# Fitting a nanobody to a DUF3791 domain-containing protein

The site on this DUF3791 domain-containing protein, from the Terrabacteria group, posed a mixed chemical problem. Its mostly helical surface placed three aspartates beside a patch of methionine, leucine and tyrosine side chains. A binder had to cover the nonpolar patch while offering partners to carboxylates, which are costly to remove from water.

Target sequence: MTELEHRQIDFSVFVLYRLAERWNKSVPETYRILDKADALDGYLIPGYDMLHTLGSEYLINDVTDYVRDHGALV

Starting nanobody (VHH): QVQLVESGGALVQPGGSLRLSCAASGFAVSELRTRWYRQAPGKEREWVAGIYLFGAILSYEDSVKGRFTISRDDARNTVYLQMNSLKPEDTAVYYCAAPLLDDPDDDDKSYYWGQGTQVTVSS

This is the structural model for those sequences.
Amino acid sequence: MTELEHRQIDFSVFVLYRLAERWNKSVPETYRILDKADALDGYLIPGYDMLHTLGSEYLINDVTDYVRDHGALV
Amino acid sequence: QVQLVESGGALVQPGGSLRLSCAASGFAVSELRTRWYRQAPGKEREWVAGIYLFGAILSYEDSVKGRFTISRDDARNTVYLQMNSLKPEDTAVYYCAAPLLDDPDDDDKSYYWGQGTQVTVSS
Repeated sequence: MTELEHRQIDFSVFVLYRLAERWNKSVPETYRILDKADALDGYLIPGYDMLHTLGSEYLINDVTDYVRDHGALV
Repeated sequence: QVQLVESGGALVQPGGSLRLSCAASGFAVSELRTRWYRQAPGKEREWVAGIYLFGAILSYEDSVKGRFTISRDDARNTVYLQMNSLKPEDTAVYYCAAPLLDDPDDDDKSYYWGQGTQVTVSS
């Protein structure tokens, strides 16, 4: 596993826990919501370079909007 | 106060093209998470395309991918939806919308919505 892949994984886990907190859901349910919206490939991975420099409040709100637009009920 | 005004809707033949405009005032479009929705008669409003992460991510509903392109003109404070290869199933009122900035004291998110512009695709 490359150093970049390690950082992307760590960042995705950070986002996952913050979303679980925001959505008041378990971590596994939060992951299922992200997966159903294809948010890993469609948002988190392509956005990594910008996302990891942002404040978490903006990021969490923007990800929430993304998954809602892709059919999630959060 | 943010206002969004759509324009550019028209009657077109199948295979035609239109460009919708969403002119914003009261806030810079570079700061808005603008998206396009549409509502066909008797149906619920559905998401069509959106701008996320300050423009770094553009996303589209599956049925419009490759045909529609969302873009932003910061100098004109306007978001566009370029619609090509139009089909009768694209007939709807098209709305642009943007979420309000988050307010930690408000549990309900509110969106600013335009009034809509009618797109009709018919022979």

Numbering runs sequentially along each chain, without an antibody scheme. At the start, binder Arg33 and Arg35 in CDR1 faced target Asp62, Asp65 and Asp69, while CDR2 lay over the patch around target Met50. All structures and outcomes were computed, with none measured in an assay.

1. What R35Y produced was weaker predicted binding than the starting design. Binder Arg35 had rested against target Asp65 and formed salt bridges with both Asp65 and Asp69. With tyrosine, the nanobody could not be placed reliably. A neutral phenol was probably a poor substitute for a positive group shared between two carboxylates.

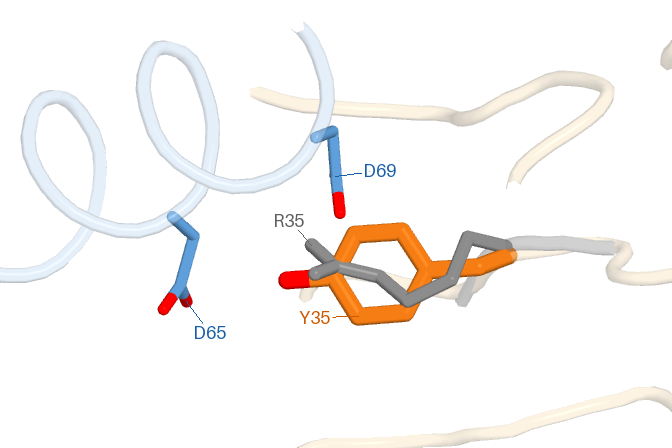
R35Y overlaid on the earlier pose, with the old side chain gray, the new one orange, and target Asp65 and Asp69 blue. Each close-up shows one of several predicted models, with close polar atoms joined by dashes; the text goes by what most predictions agree on, which may be fewer bonds.

2. Put simply, L53A made the modelled binder stick more tightly, and this became the best design so far. In CDR2, Leu53 had touched target Gly47, Met50 and Leu51. Alanine kept only the Leu51 contact and a backbone hydrogen bond to target Asp62, but binder Ile57 now reached target Gly47. The smaller side chain may have let the loop settle more comfortably.

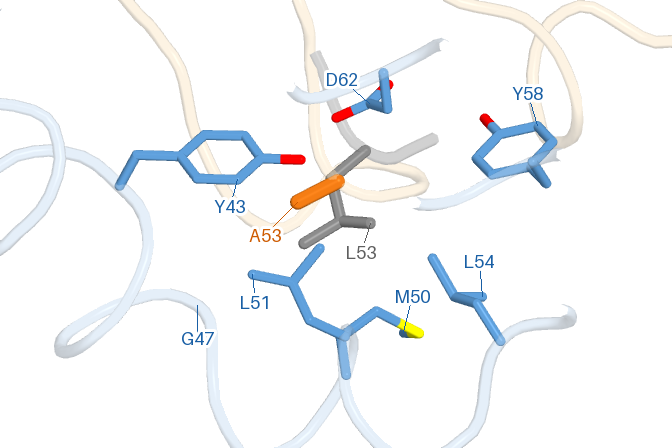
L53A among target Gly47, Met50, Leu51 and Asp62.

3. As for R35Y+A53K+S59Q, the nanobody was predicted to bind far worse than the best design so far, and no dependable pose emerged. The changes affected three separate contacts: binder Arg35 with target Asp65 and Asp69, binder Ala53 with target Leu51, and binder Ser59 with target His70. R35Y had already been unfavorable alone, but each change's share here was unknown.

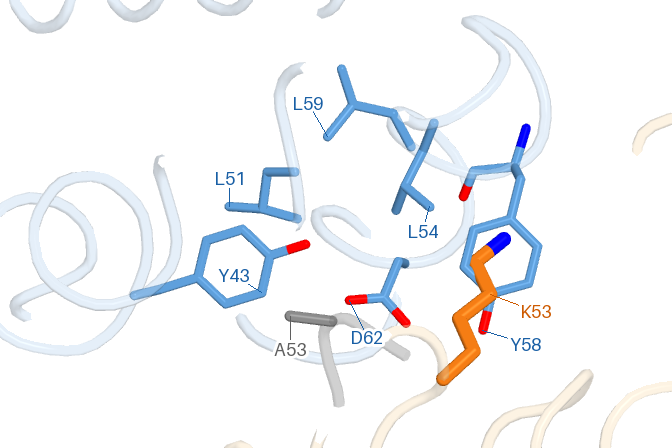
A53K overlaid on the earlier pose, near target Tyr43, Leu51, Tyr58 and Asp62.

4. A53R was strongly unfavorable for predicted binding. Binder Ala53 had sat against target Leu51, its backbone bonded to target Asp62, whereas the arginine variant had no convincing placement. Despite the nearby acid, a long, charged side chain probably fitted badly among the nonpolar residues there.

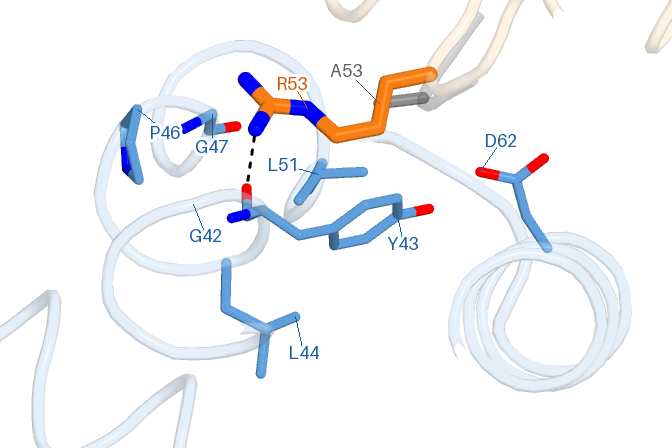
A53R with target Tyr43, Gly47, Leu51 and Asp62.

5. What P104H produced was weaker computed binding. Pro104 in CDR3 had only grazed target Asn61, and histidine found no lasting partner. Binder Tyr52 gained a contact with target Tyr43, while binder Arg33 lost its contact with Asn61. Proline restricts the backbone, so the cost may have come indirectly through a change in loop shape.

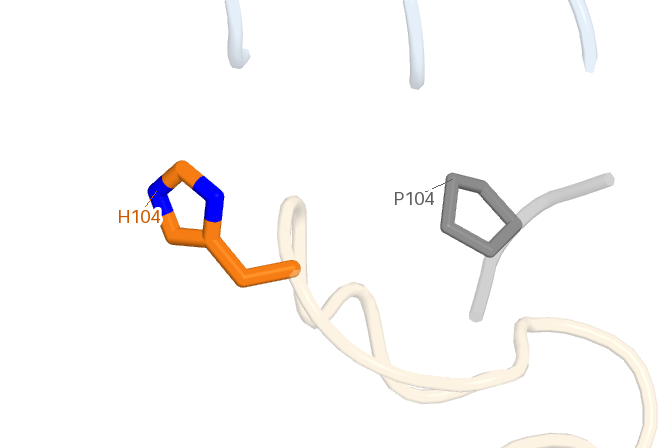
P104H with the old binder overlaid on the new pose and no target residue near enough to draw.

6. Put simply, Y52F+I57L+P104R made the predicted grip much looser and left the pose uncertain. Binder Tyr52 had lain against target Tyr66 and hydrogen-bonded to Asp69, and phenylalanine lacks the hydroxyl for such a bond. Binder Ile57 had fitted against target Tyr43, Pro46 and Gly47, where leucine's different branching may have mattered. Binder Pro104 had made little contact, but none of the three changes could be singled out.

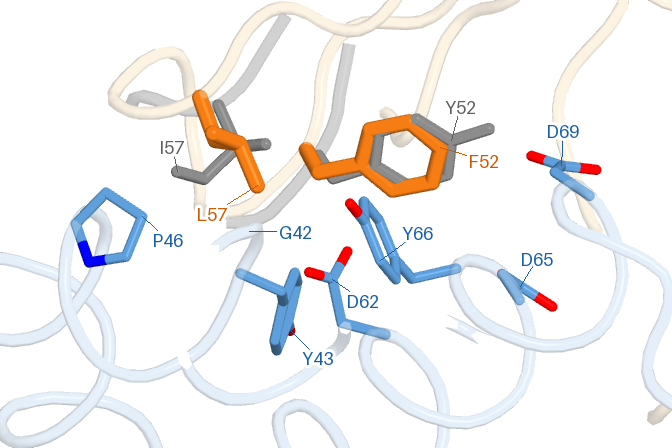
Y52F and I57L with target Tyr43, Pro46, Tyr66 and Asp69.

7. As for A53Y, the design ended up binding far worse in the prediction. Binder Ala53's contacts with target Leu51 and Asp62 gave way to an unresolved pose. Since tyrosine is uncharged and fared as poorly as arginine, bulk seemed the likelier shared problem.

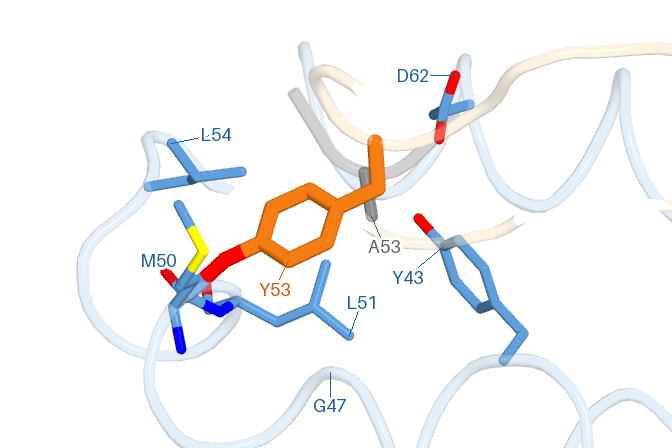
A53Y among target Tyr43, Met50, Leu51 and Asp62.

8. F54L+L101R+D105S was favorable for predicted binding, and all three changes joined L53A in the best design so far. Binder Leu54 covered the same target residues as the phenylalanine had: Met50, Leu54 and Tyr58. Neither CDR3 position held a steady contact before or after, so the contacts did not explain the gain. A more positive net charge may have suited the acidic site, though no change was tested separately.

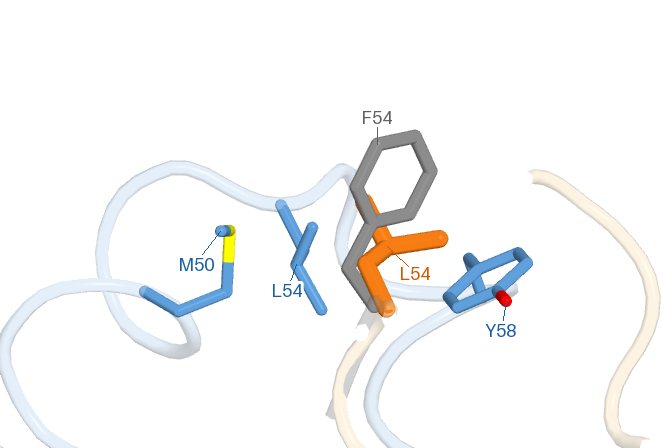
Binder F54L beside target Met50, Leu54 and Tyr58.

9. What R33K+Y52L+S59D produced was much weaker modelled binding, without a trustworthy pose. Binder Arg33 had touched target Asn61 and Asp62 and formed a salt bridge with Asp65, while binder Tyr52 and Ser59 had hydrogen-bonded to target Asp69 and His70, respectively. Lysine offered fewer hydrogen-bond donors, leucine removed a ring and hydroxyl, and aspartate added negative charge near an acidic surface. Any of these could have contributed.

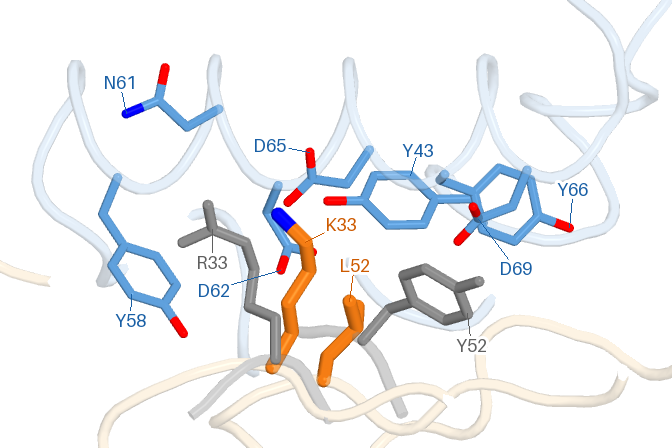
Y52L and R33K overlaid on the earlier pose, near target Asn61, Asp62, Asp65, Tyr66 and Asp69.

10. Put simply, Y52M+A53V+L54I was predicted to make the binder stick far less tightly, and it could not be positioned with confidence. Methionine could not reproduce binder Tyr52's hydroxyl bond to target Asp69. Valine and isoleucine also put branches next to the backbone where CDR2 had met target Met50, Leu51 and Tyr58. These possible costs could not be separated.

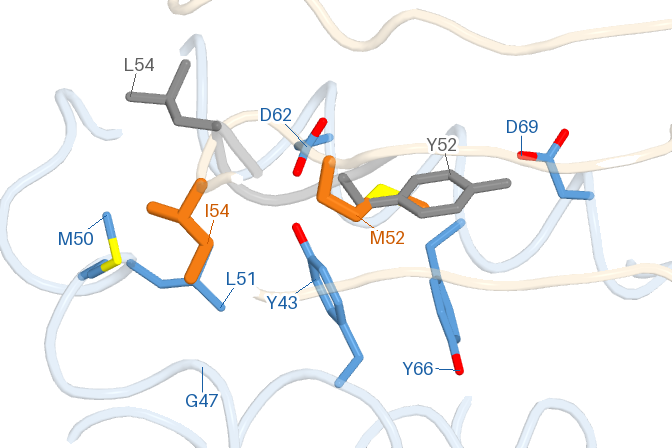
Y52M and L54I with target Met50, Leu51, Tyr66 and Asp69.

11. As for S59W, computed binding ended up far worse. Binder Ser59 had offered a small hydroxyl to target His70, and the tryptophan variant found no reliable pose. The large indole probably both removed that hydrogen bond and crowded the target helix.

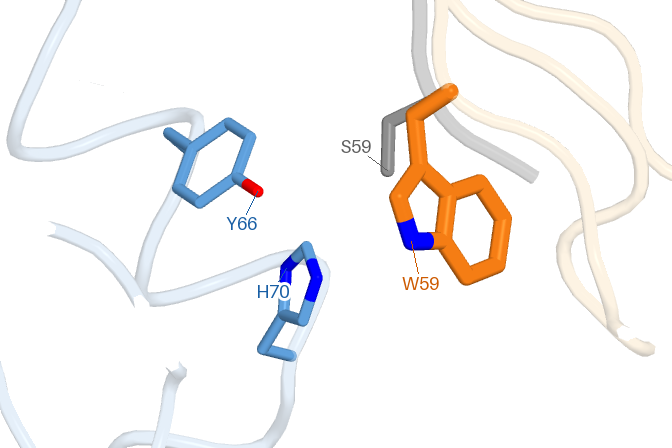
S59W beside target Tyr66 and His70.

12. A53I+L54E+P104L was very unfavorable for modelled binding. Binder Ile53 added contacts with target Tyr43, Gly47 and Met50, but binder Ile57 lost Tyr43. Binder Glu54 kept target Tyr58 and made a backbone hydrogen bond to it, while giving up target Met50 and Leu54. Binder Tyr52 gained target Asp62, and position 104 had no steady contact either way. Charge on the nonpolar patch and crowding at position 53 were both plausible causes.

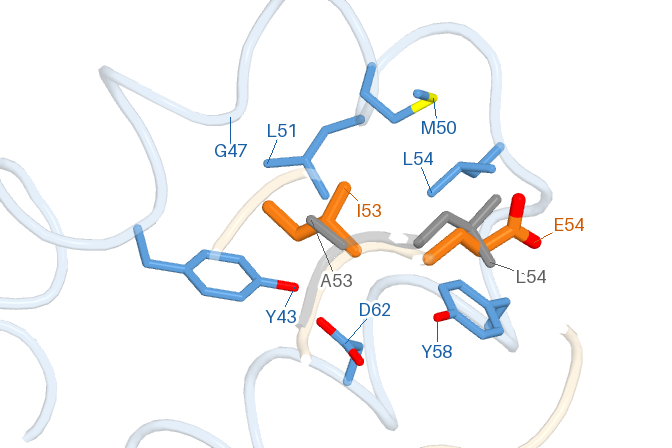
Binder A53I and L54E with target Tyr43, Met50, Leu54 and Tyr58.

13. What S59Q produced was far weaker predicted binding, with no settled pose. Glutamine can form hydrogen bonds, but its polar group lies farther from the backbone than serine's. Together with S59W, this suggested that binder position 59 had little spare room beside target His70.

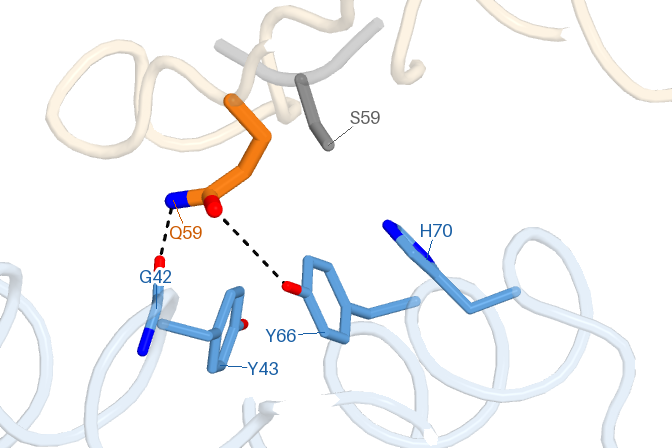
S59Q with target Gly42, Tyr43, Tyr66 and His70.

14. Put simply, I57D made the modelled binder hold on much less tightly. Binder Ile57 had covered target Tyr43, Pro46 and Gly47, and with aspartate no credible arrangement emerged. The change probably sacrificed nonpolar packing while bringing a carboxylate to a spot with no positive partner.

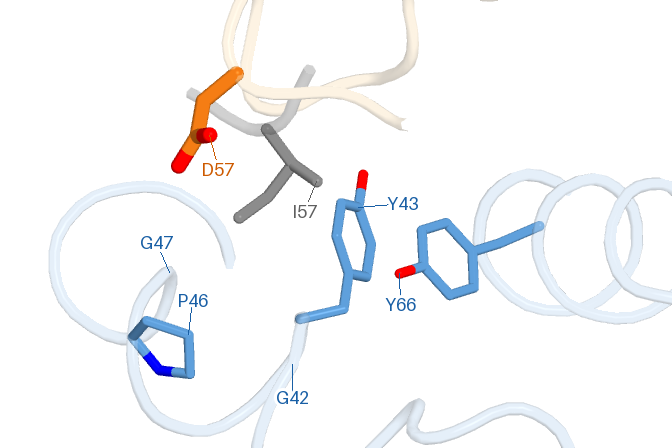
I57D near target Tyr43, Pro46 and Gly47.

15. As for R35E, the nanobody was expected to bind far worse, and its placement became uncertain. Binder Arg35 had leaned on target Asp65 and paired with Asp69. Reversing the charge likely turned attraction into repulsion, consistent with a larger loss than neutral tyrosine had caused.

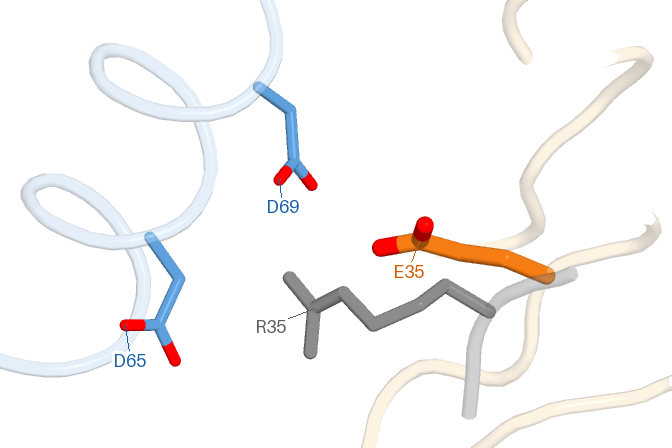
R35E beside target Asp65 and Asp69.

16. P99V was favorable for computed binding and was carried into the best design so far. Pro99 in CDR3 had only brushed target Asp65, and valine made no steady contact. Elsewhere, binder Tyr52 reached Asp65, binder Leu54 gained a backbone hydrogen bond to target Tyr58, and binder Arg101 settled against that same tyrosine. Binder Arg33 lost its packing against target Asp62 and Asp65. The benefit seemed indirect, perhaps through a small rearrangement of CDR3.

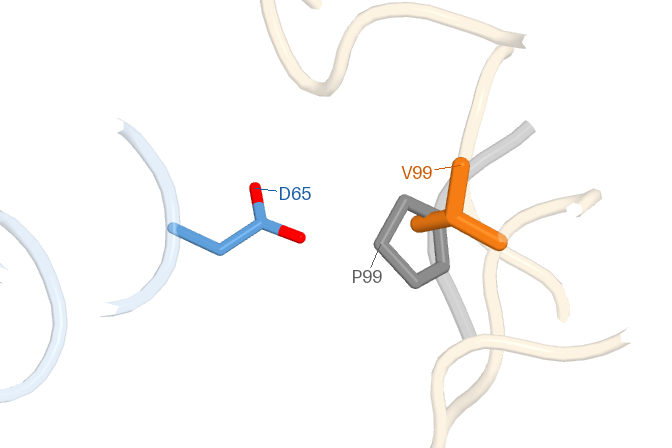
P99V near target Asp65.

17. What R35H+Y52M+D103E produced was much weaker predicted binding, in a different pose. Binder Arg35 and Tyr52 had both engaged target Asp65 and Asp69. Now binder His35 met target His6 and Asp10, and binder Met52 met target Asp10 and Val13. Binder position 103 exchanged a glancing contact with target Asn61 for one with Phe14. Removing two partners of Asp69 together may have released the original site.

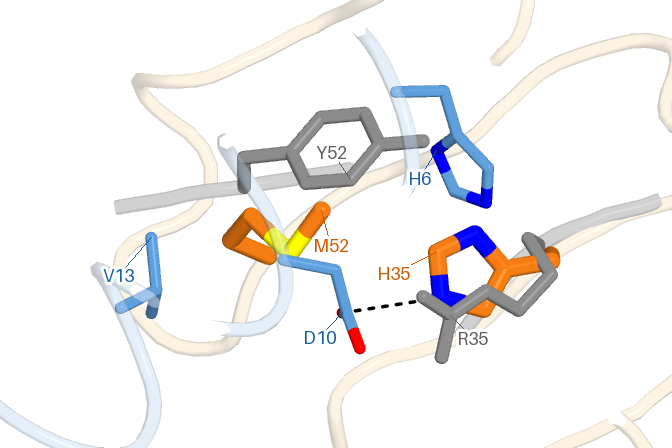
Y52M and R35H with target His6, Asp10 and Val13, the old binder overlaid on the new pose.

18. Put simply, A53L, which restored the starting residue, loosened the predicted hold. Leucine kept alanine's contacts and added target Tyr43, Gly47, Met50 and Leu54. Its neighbors, however, lost contacts: binder Leu54 with target Leu54, binder Ala56 with target Met50, and binder Ile57 with target Gly47. One side chain apparently gained surface at the expense of the whole loop.

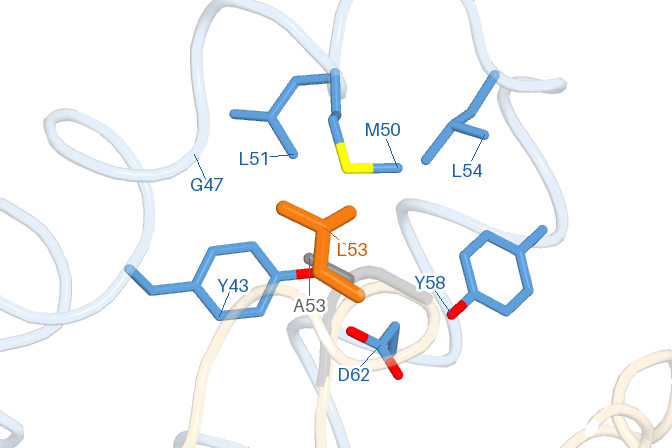
A53L among target Tyr43, Gly47, Met50, Leu51 and Leu54.

19. As for A53V, the nanobody was predicted to bind about as well as before, and alanine was retained. Valine kept the contacts with target Leu51 and Asp62, adding Tyr43, Met50 and a backbone hydrogen bond to Tyr58. Binder Trp47 gained a hydrogen bond to target Asp69, but binder Tyr52 and Ile57 lost packing against target Asp69 and Tyr43, respectively. The gains and losses appeared to cancel.

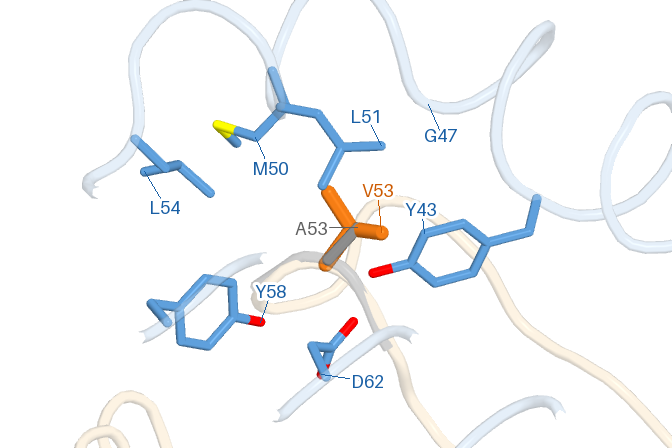
A53V among target Tyr43, Met50, Leu51, Tyr58 and Asp62.

The best design overall was variant 16, which carried L53A+F54L+P99V+L101R+D105S. It was predicted to bind far better than the start, with a confidently modelled interface.

Final sequence: QVQLVESGGALVQPGGSLRLSCAASGFAVSELRTRWYRQAPGKEREWVAGIYALGAILSYEDSVKGRFTISRDDARNTVYLQMNSLKPEDTAVYYCAAVLRDDPSDDDKSYYWGQGTQVTVSS

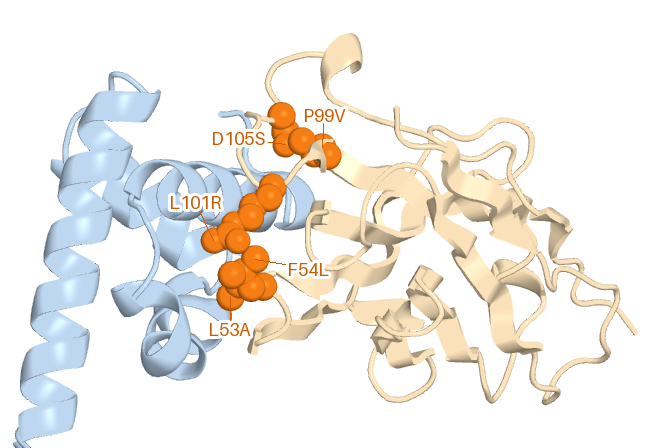
The whole final complex, with the target pale blue, the binder pale orange and side chains that differ from the start as orange spheres.

Opposite the target's aspartates, the predictions favored positive charge and hydrogen-bond donors. Binder Arg33 paired with target Asp65, and binder Arg35 with both Asp65 and Asp69. Binder Tyr37 and Tyr52 hydrogen-bonded to Asp69, and binder Trp47 lay against it and target His70. Of these binder residues, only Arg35 was changed alone, and neither tyrosine nor glutamate could replace it.

Over the nonpolar patch, the predictions favored a compact CDR2: alanine or valine at position 53, a hydrophobic residue such as leucine at 54, isoleucine at 57, and a small serine at 59 to meet target His70. In CDR3 they favored valine at 99 and proline over histidine at 104. Binder Arg101 ended up against target Tyr58, and binder Ser105 hydrogen-bonded to target Asp65 and Arg68, though their separate value remained untested. The changes to avoid, by these predictions, were large side chains at binder positions 53 and 59, acids at 35, 57 and possibly 54, and probably any loss of the tyrosine at 52.